# Substitutions in a minibinder against an unannotated Actinomycetes protein

The target was an unannotated protein from an Actinomycetes bacterium, possibly a single domain of it.

Target sequence: MIDMDAPQVAMQRGKELSEKLRAVNGVVEVRGKGLLLAAELKPELDAKKIASQLLDQGLIVNGVTSHALRLAPPLTVSSAEIDEAISIIKQVVQ

Starting binder sequence: SLNWLAPRPPAVVAGELSVAEWLLERAEDLEELDMLFDYLEVIYRRAGRLMEFGRFRERRERIARRLSRRAGLSEEEYRAYMAAVRQ

Predicted structure:
Amino acid sequence: MIDMDAPQVAMQRGKELSEKLRAVNGVVEVRGKGLLLAAELKPELDAKKIASQLLDQGLIVNGVTSHALRLAPPLTVSSAEIDEAISIIKQVVQ
Amino acid sequence: SLNWLAPRPPAVVAGELSVAEWLLERAEDLEELDMLFDYLEVIYRRAGRLMEFGRFRERRERIARRLSRRAGLSEEEYRAYMAAVRQ
Repeated sequence: MIDMDAPQVAMQRGKELSEKLRAVNGVVEVRGKGLLLAAELKPELDAKKIASQLLDQGLIVNGVTSHALRLAPPLTVSSAEIDEAISIIKQVVQ
Repeated sequence: SLNWLAPRPPAVVAGELSVAEWLLERAEDLEELDMLFDYLEVIYRRAGRLMEFGRFRERRERIARRLSRRAGLSEEEYRAYMAAVRQ
């Protein structure tokens, strides 16, 4: 477990997160690789407001730009935590 | 509660740095390179290790030169990119 290939883990979890993000109505594009992702939002959504609403629902993201959320979960993120994050994002952006 | 902004234990930071270095070798364009370096800076700042971030300057320059040549950027465009990076 401790000897897991960190790049392989990051790419696997990153693929899971990015695919689920792209399926969210309100996310128009996902950029990045591994667990270093940016989710671009529909232009009518205010990224700062969305990030504040995510915080209220229990998800603190890594930053915002004008139109994107920066998402960089820890290397140890689980699939369950990804699903929780996606559920929260859906509640806020859809 | 998921706090993805929180500082991480040193072992996790080491793993995340290893991944970022692995991804630097696989960056496909300047935009991706910029995202990686923005993230590296954040990792180092939160770990209280920002002084170590400077070690990547030469590596960033090498990779940026390779990617700019692949993209067909003029020397002027490349120099403008590198000037912005130094700020």

All structures and effects came from a model's predictions and scoring, and none was confirmed by experiment.

## 1. R8->F

Substituting R8->F in the binder's N-terminal loop decreased predicted affinity sharply. Arginine had hydrogen-bonded to the backbone of target A72 and rested against P74. Phenylalanine kept only the P74 contact, while binder W4 lost its hold on target N62 and P74 and found other partners. A rigid, nonpolar ring probably suited this loop less than a flexible, polar side chain. The starting design remained the template.

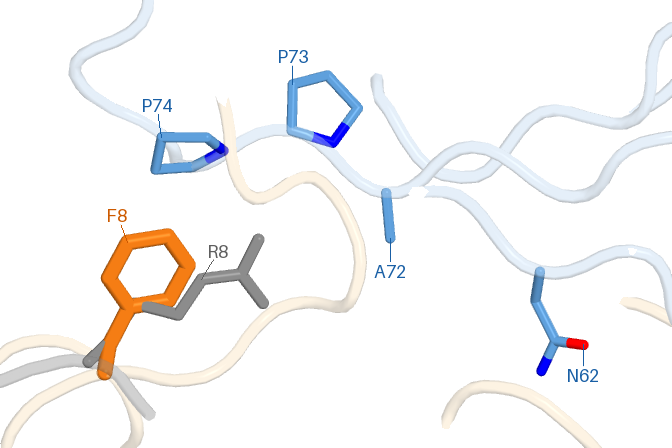
R8->F, with the old side chain in gray, the new one in orange and target N62, A72, P73 and P74 in blue. Dashes in these pictures mark polar contacts in a single prediction; the description keeps to bonds found in a majority of the models.

## 2. L23->W

With L23->W in the first helix, the binder was inferior by the score. Leucine had touched target K33, and tryptophan reached M11 as well. The added contact did not explain the decline, but it showed that covering more surface need not help.

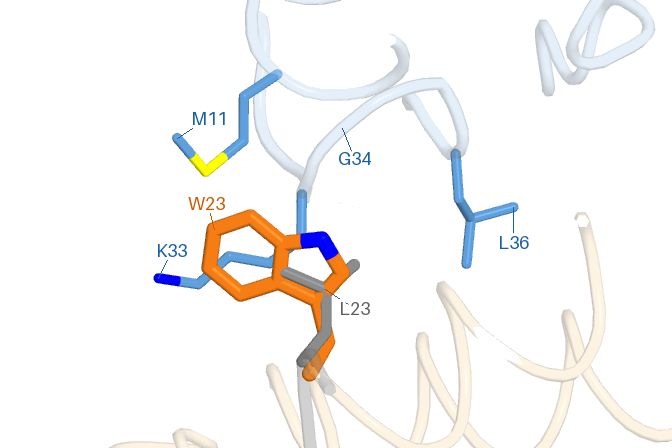
L23->W beside target M11, K33, G34 and L36.

## 3. M35->H/R55->E/R60->I

The combination M35->H/R55->E/R60->I increased predicted affinity and became the template. In the binder's second helix, methionine had lain against target R31, G32 and A38. Histidine contacted G32 and L36 and hydrogen-bonded to the K33 backbone, a plausible fit for a polar ring beside a loop. Binder positions 55 and 60, in the third helix, had no stable target contact before or after. This trial alone could not divide the credit.

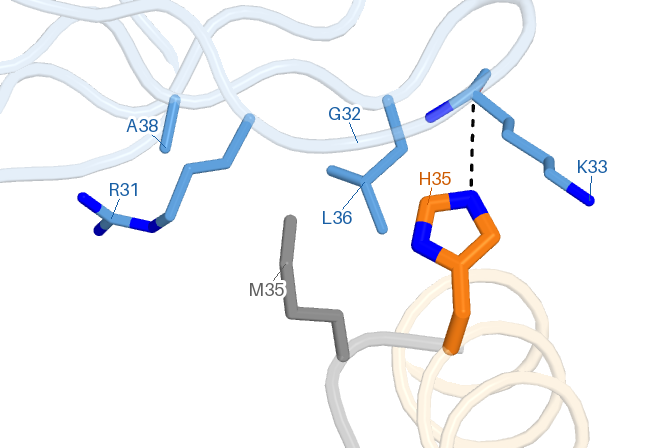
M35->H among target R31, G32, K33, L36 and A38.

## 4. D38->S

D38->S, in the second helix, made the design less likely to bind, by the model. Aspartate had only grazed target L36 and R70 in this template, and serine made no steady contact. A negative charge near R70 may have been useful even without a firm salt bridge.

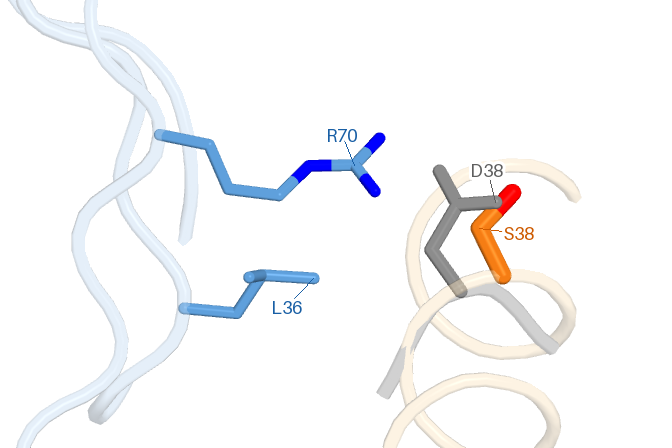
D38->S near target L36 and R70.

## 5. E16->N

Predicted affinity fell steeply with E16->N in the first helix. Glutamate had pressed against target L75 and hydrogen-bonded to its backbone, whereas the shorter, neutral asparagine hardly reached it. Losing that bond was a likely cause, although binder R46 also lost a hydrogen bond to target A72.

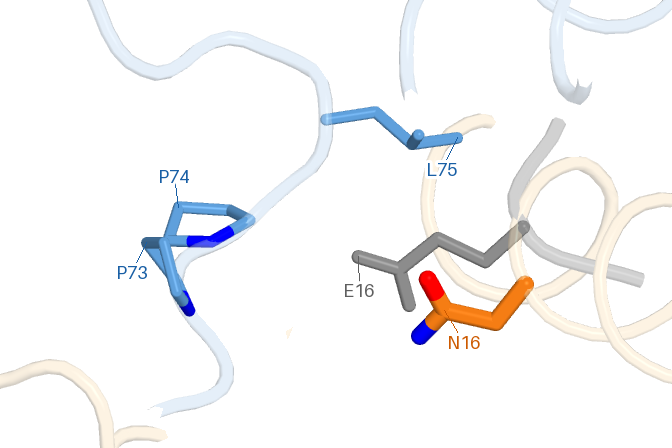
E16->N beside target P73, P74 and L75.

## 6. E55->R

The reversion E55->R was inferior by the score, so E55 stayed in the template. Neither side chain held a contact with the target. By undoing one part of trial 3, this variant indicated that E55 contributed to that gain. Long-range electrostatics or an effect on the binder's fold might account for it.

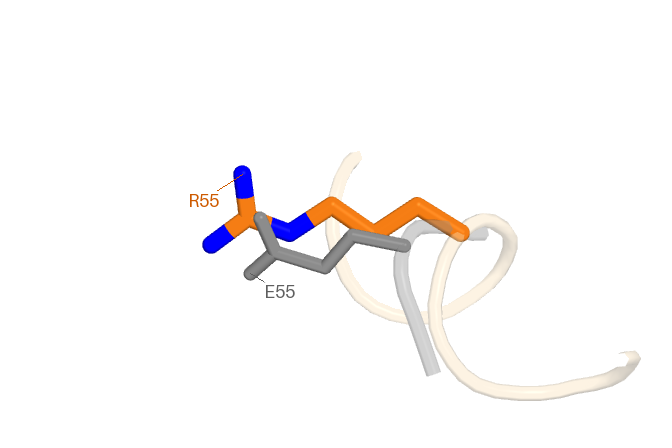
E55->R, with the old binder overlaid on the new pose and no target residue close enough to draw.

## 7. L2->F

By the model, L2->F near the N-terminus left the design far less likely to bind. Leucine had nestled among target L59, E81, E84 and A85 while its backbone paired with G58 and I60. Phenylalanine kept the packing and added I88, but lost both hydrogen bonds. The pose shifted, and binder W4 paired with target G58 in place of I60. This slipped register probably outweighed the extra contact.

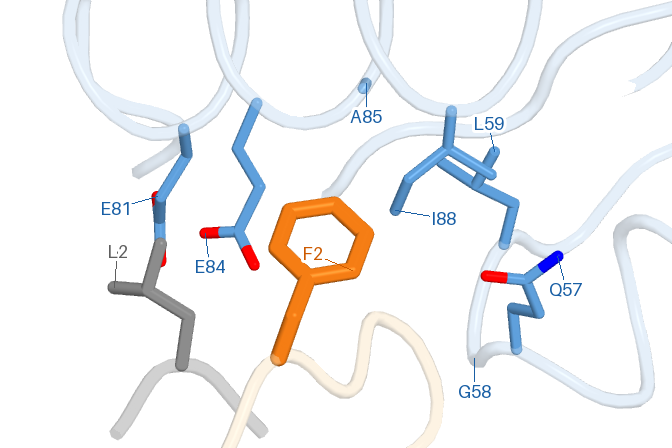
L2->F near target G58, L59, E81, E84, A85 and I88, with the old binder overlaid on the new pose.

## 8. L2->M

L2->M left predicted affinity essentially unchanged, and the template kept leucine. Methionine reproduced the backbone bonds to target G58 and I60 and the packing against L59, E81, E84 and A85. A flexible hydrophobic chain of similar size apparently filled the site equally well.

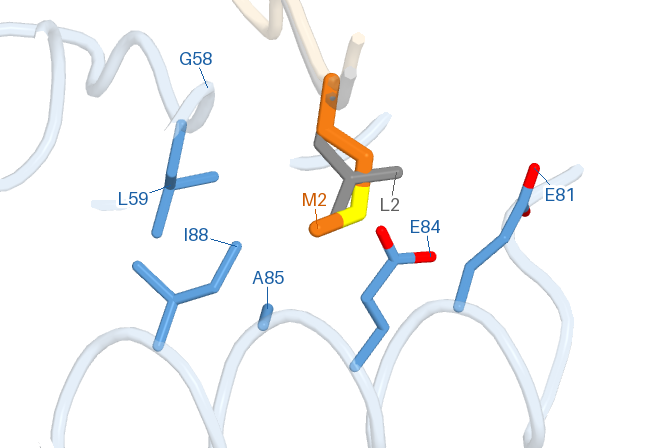
L2->M among target G58, L59, E81, E84, A85 and I88.

## 9. E16->D

The substitution E16->D proved far inferior by the score. Aspartate retained both the charge and the hydrogen bond to the backbone of target L75, but no longer packed against that residue. Binder V19 also lost target P7, and new salt bridges elsewhere did not compensate. Together with trial 5, this suggested that the length of glutamate mattered.

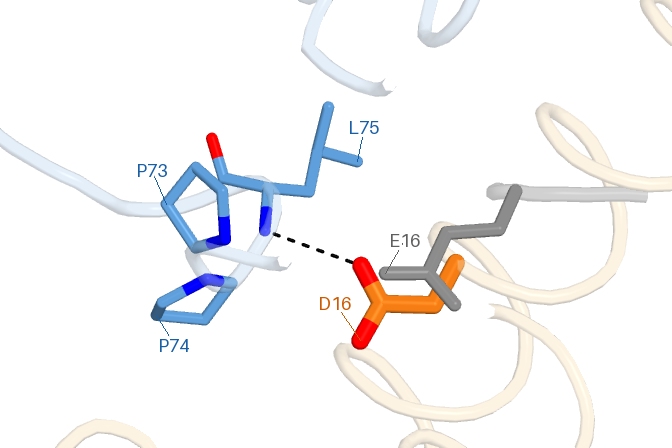
E16->D beside target P73, P74 and L75.

## 10. S18->A

With S18->A in the first helix, the design was more likely to bind, by the model, and it became the template. Both residues only brushed target A6 and P7. Alanine favors helices and may have suited these nonpolar neighbors better than a hydroxyl did. Elsewhere, binder W4, V12 and L23 gained contacts with target V77, T76 and L36, respectively, while the N-terminal loop loosened from target I60.

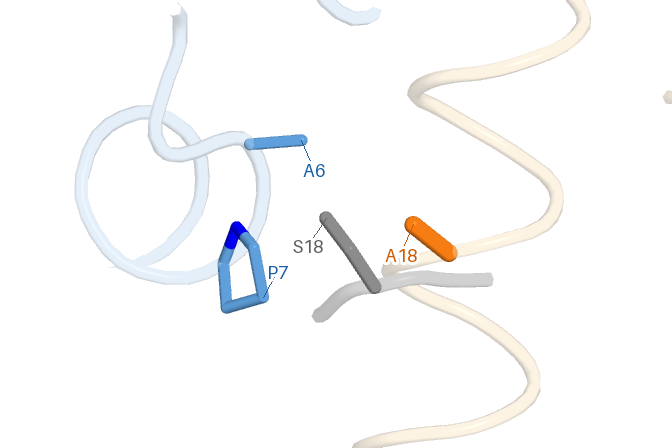
S18->A facing target A6 and P7.

## 11. A11->V

A11->V, early in the first helix, caused a large decrease in predicted affinity. Alanine had made no lasting target contact, and valine merely skimmed target I2, so direct contacts explained little. The branched side chain of valine, which is less suited to helices, may have disturbed the local structure.

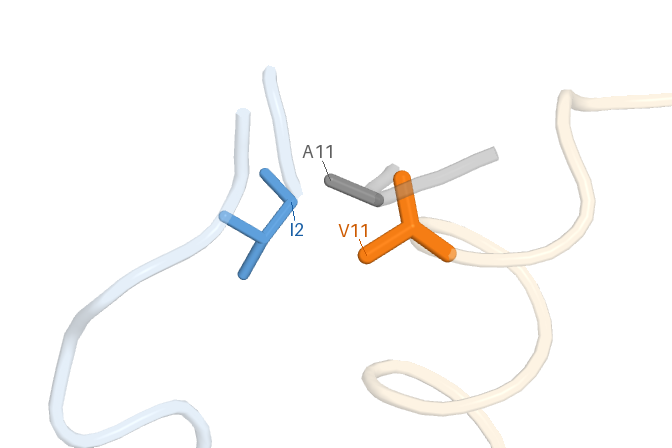
A11->V near target I2.

## 12. G15->A

The G15->A variant was much less likely to bind, by the model. Glycine, in the first helix, had sat just within reach of target M4, A6 and L75, whereas alanine contacted I2. The helix probably approached the target so closely here that even a methyl group altered its seating.

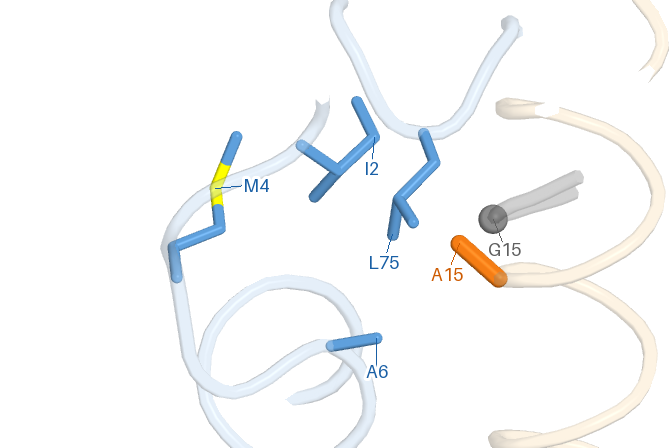
G15->A among target I2, M4, A6 and L75.

## 13. D34->K

Reversing a charge in the second helix with D34->K greatly decreased predicted affinity. Aspartate had formed a salt bridge with target R70 in this template, and lysine found no stable partner. Beyond removing the bridge, the substitution brought a positive charge toward an arginine, and repulsion was a plausible source of the penalty.

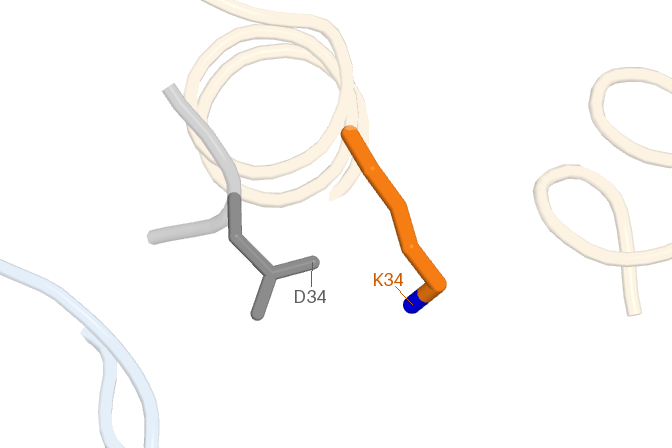
D34->K, with the old binder overlaid on the new pose and no target residue near enough to show.

## 14. R26->M

By the score, R26->M in the first helix was far inferior to the template. Arginine had made only glancing contact with target K33, and methionine made none that persisted. The contacts did not explain so large an effect, though arginine may have helped organize the binder's own nearby acidic residues.

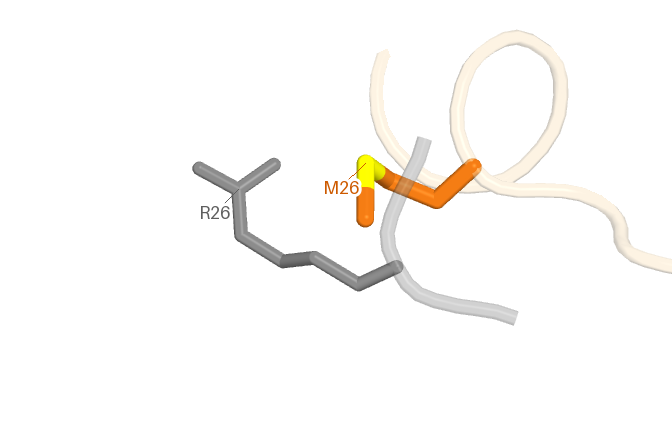
R26->M, with the old binder overlaid on the new pose and no target residue within drawing range.

## 15. H35->Y

H35->Y was about as likely to bind as the template, by the model, and was not retained. Histidine in this template had touched target L36, L37 and R70. Tyrosine lay against G32, K33 and L36 and hydrogen-bonded to the K33 backbone, much as histidine had in trial 3. The site seemed to accept either polar ring.

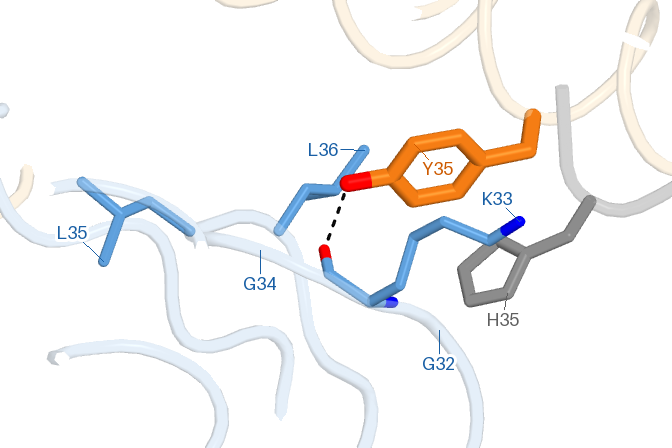
H35->Y along target G32 to L36, with the old binder overlaid on the new pose.

## 16. L2->Y/R8->Q/D34->E

Predicted affinity held roughly level with L2->Y/R8->Q/D34->E, and the template stayed the same. Tyrosine gave up packing against target L59 and A85, but hydrogen-bonded to E84 and made backbone bonds with G58 and I60. Unlike phenylalanine in trial 7, this ring was therefore compatible with the backbone pairing.

Glutamine preserved the contact of binder position 8 with target P74, while glutamate at binder position 34 kept the negative charge but lost the bridge to target R70. Each substitution may have been neutral, or gains and losses may have canceled.

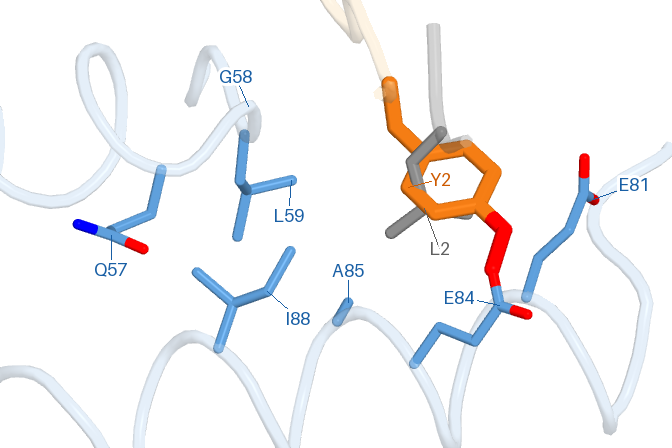
L2->Y near target G58, L59, E81, E84, A85 and I88.

## 17. V12->E/W22->F/H35->F

Together, V12->E/W22->F/H35->F gave a design that was inferior by the score. Binder E12 added a hydrogen bond to target T76 and a contact with I2. Binder F22 kept target P7 but lost M11, and binder F35, whose ring had no hydrogen-bonding group, settled against target R31, G32, L36 and A38. The bridge from binder D34 to target R70 also disappeared. No single substitution could be blamed.

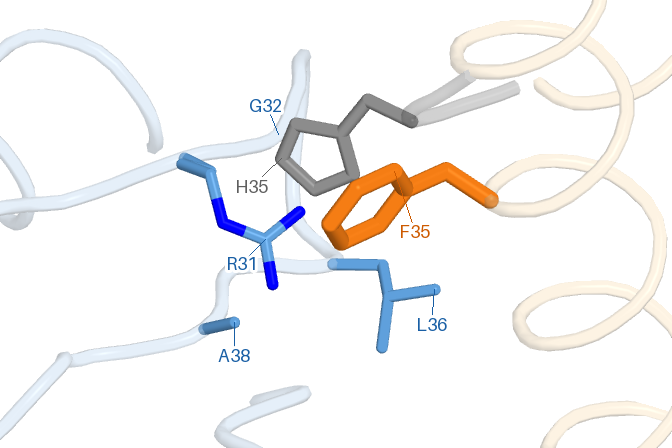
H35->F near target R31, G32, L36 and A38, with the old binder overlaid on the new pose.

## 18. R46->V

R46->V, in the second helix, increased predicted affinity and was carried into the template. Arginine had hydrogen-bonded to the backbone of target A72 and leaned on P74, while valine made no steady target contact. In the new structure, binder R8 supplied a bond to target A72, and binder L2 and W4 paired with target I60 again.

That pairing had also returned in several inferior variants, so it could not explain the gain alone. One possibility was that the two binder arginines had competed for the same stretch of target backbone.

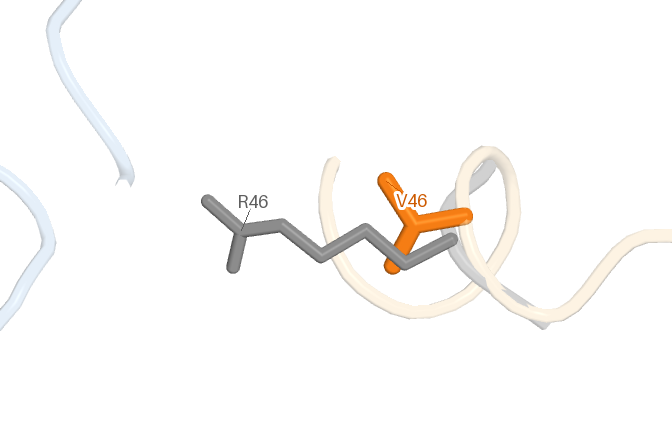
R46->V, with the old binder overlaid on the new pose and no target residue close enough to appear.

## 19. W22->Y

W22->Y in the first helix was comparable to the template by the score, and tryptophan was kept. Tryptophan had covered target P7 and M11, whereas tyrosine touched only P7. The M11 contact thus appeared dispensable, which made its loss a doubtful explanation for trial 17.

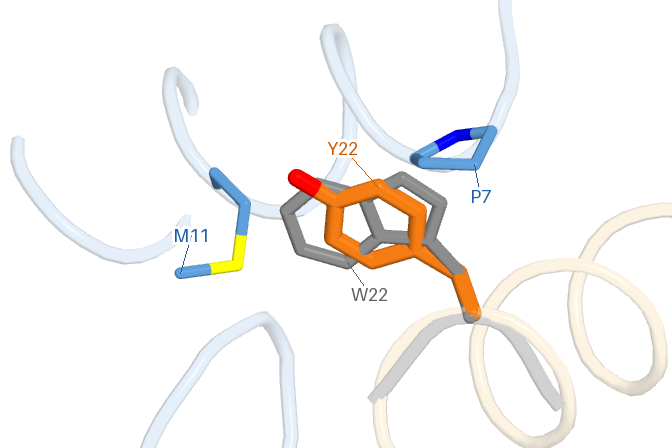
W22->Y beside target P7 and M11.

## The final design and what the target favored

The best design came from trial 18 and was far superior to the start by the score. It carried S18->A/M35->H/R46->V/R55->E/R60->I.

Final binder sequence: SLNWLAPRPPAVVAGELAVAEWLLERAEDLEELDHLFDYLEVIYRVAGRLMEFGEFRERIERIARRLSRRAGLSEEEYRAYMAAVRQ

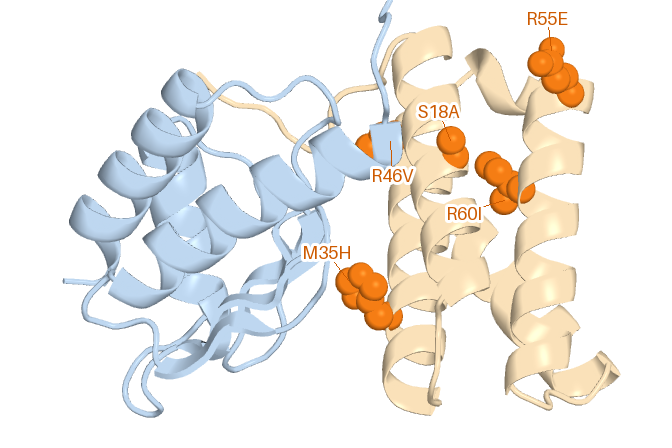
The final complex, with the target in pale blue, the binder in pale orange and the side chains that differ from the start as orange spheres.

The predictions favored an N-terminal binder loop paired with the backbone of target G58 and I60. Leucine or methionine suited binder position 2, and binder W4, which was never varied, spread across target L59, L71, A72, P73, P74 and A85. A long polar residue fitted binder position 8, beside target P74.

In the binder's first helix, the model preferred small residues at A11, G15 and A18, the full reach of E16 toward target L75, and tryptophan or tyrosine at position 22 against target P7. In the second helix, it favored histidine or tyrosine at position 35 beside the target's G32 to L36 loop, and acidic residues at binder positions 34 and 38 near target R70. Binder R26, V46 and E55 were also preferred despite little or no direct contact.

The changes to avoid, by these predictions, were phenylalanine at binder position 2 or 8, added bulk at 11, 15 or 23, a shorter side chain at 16, a positive charge at 34, loss of the acid at 38, and arginine at 46 or 55.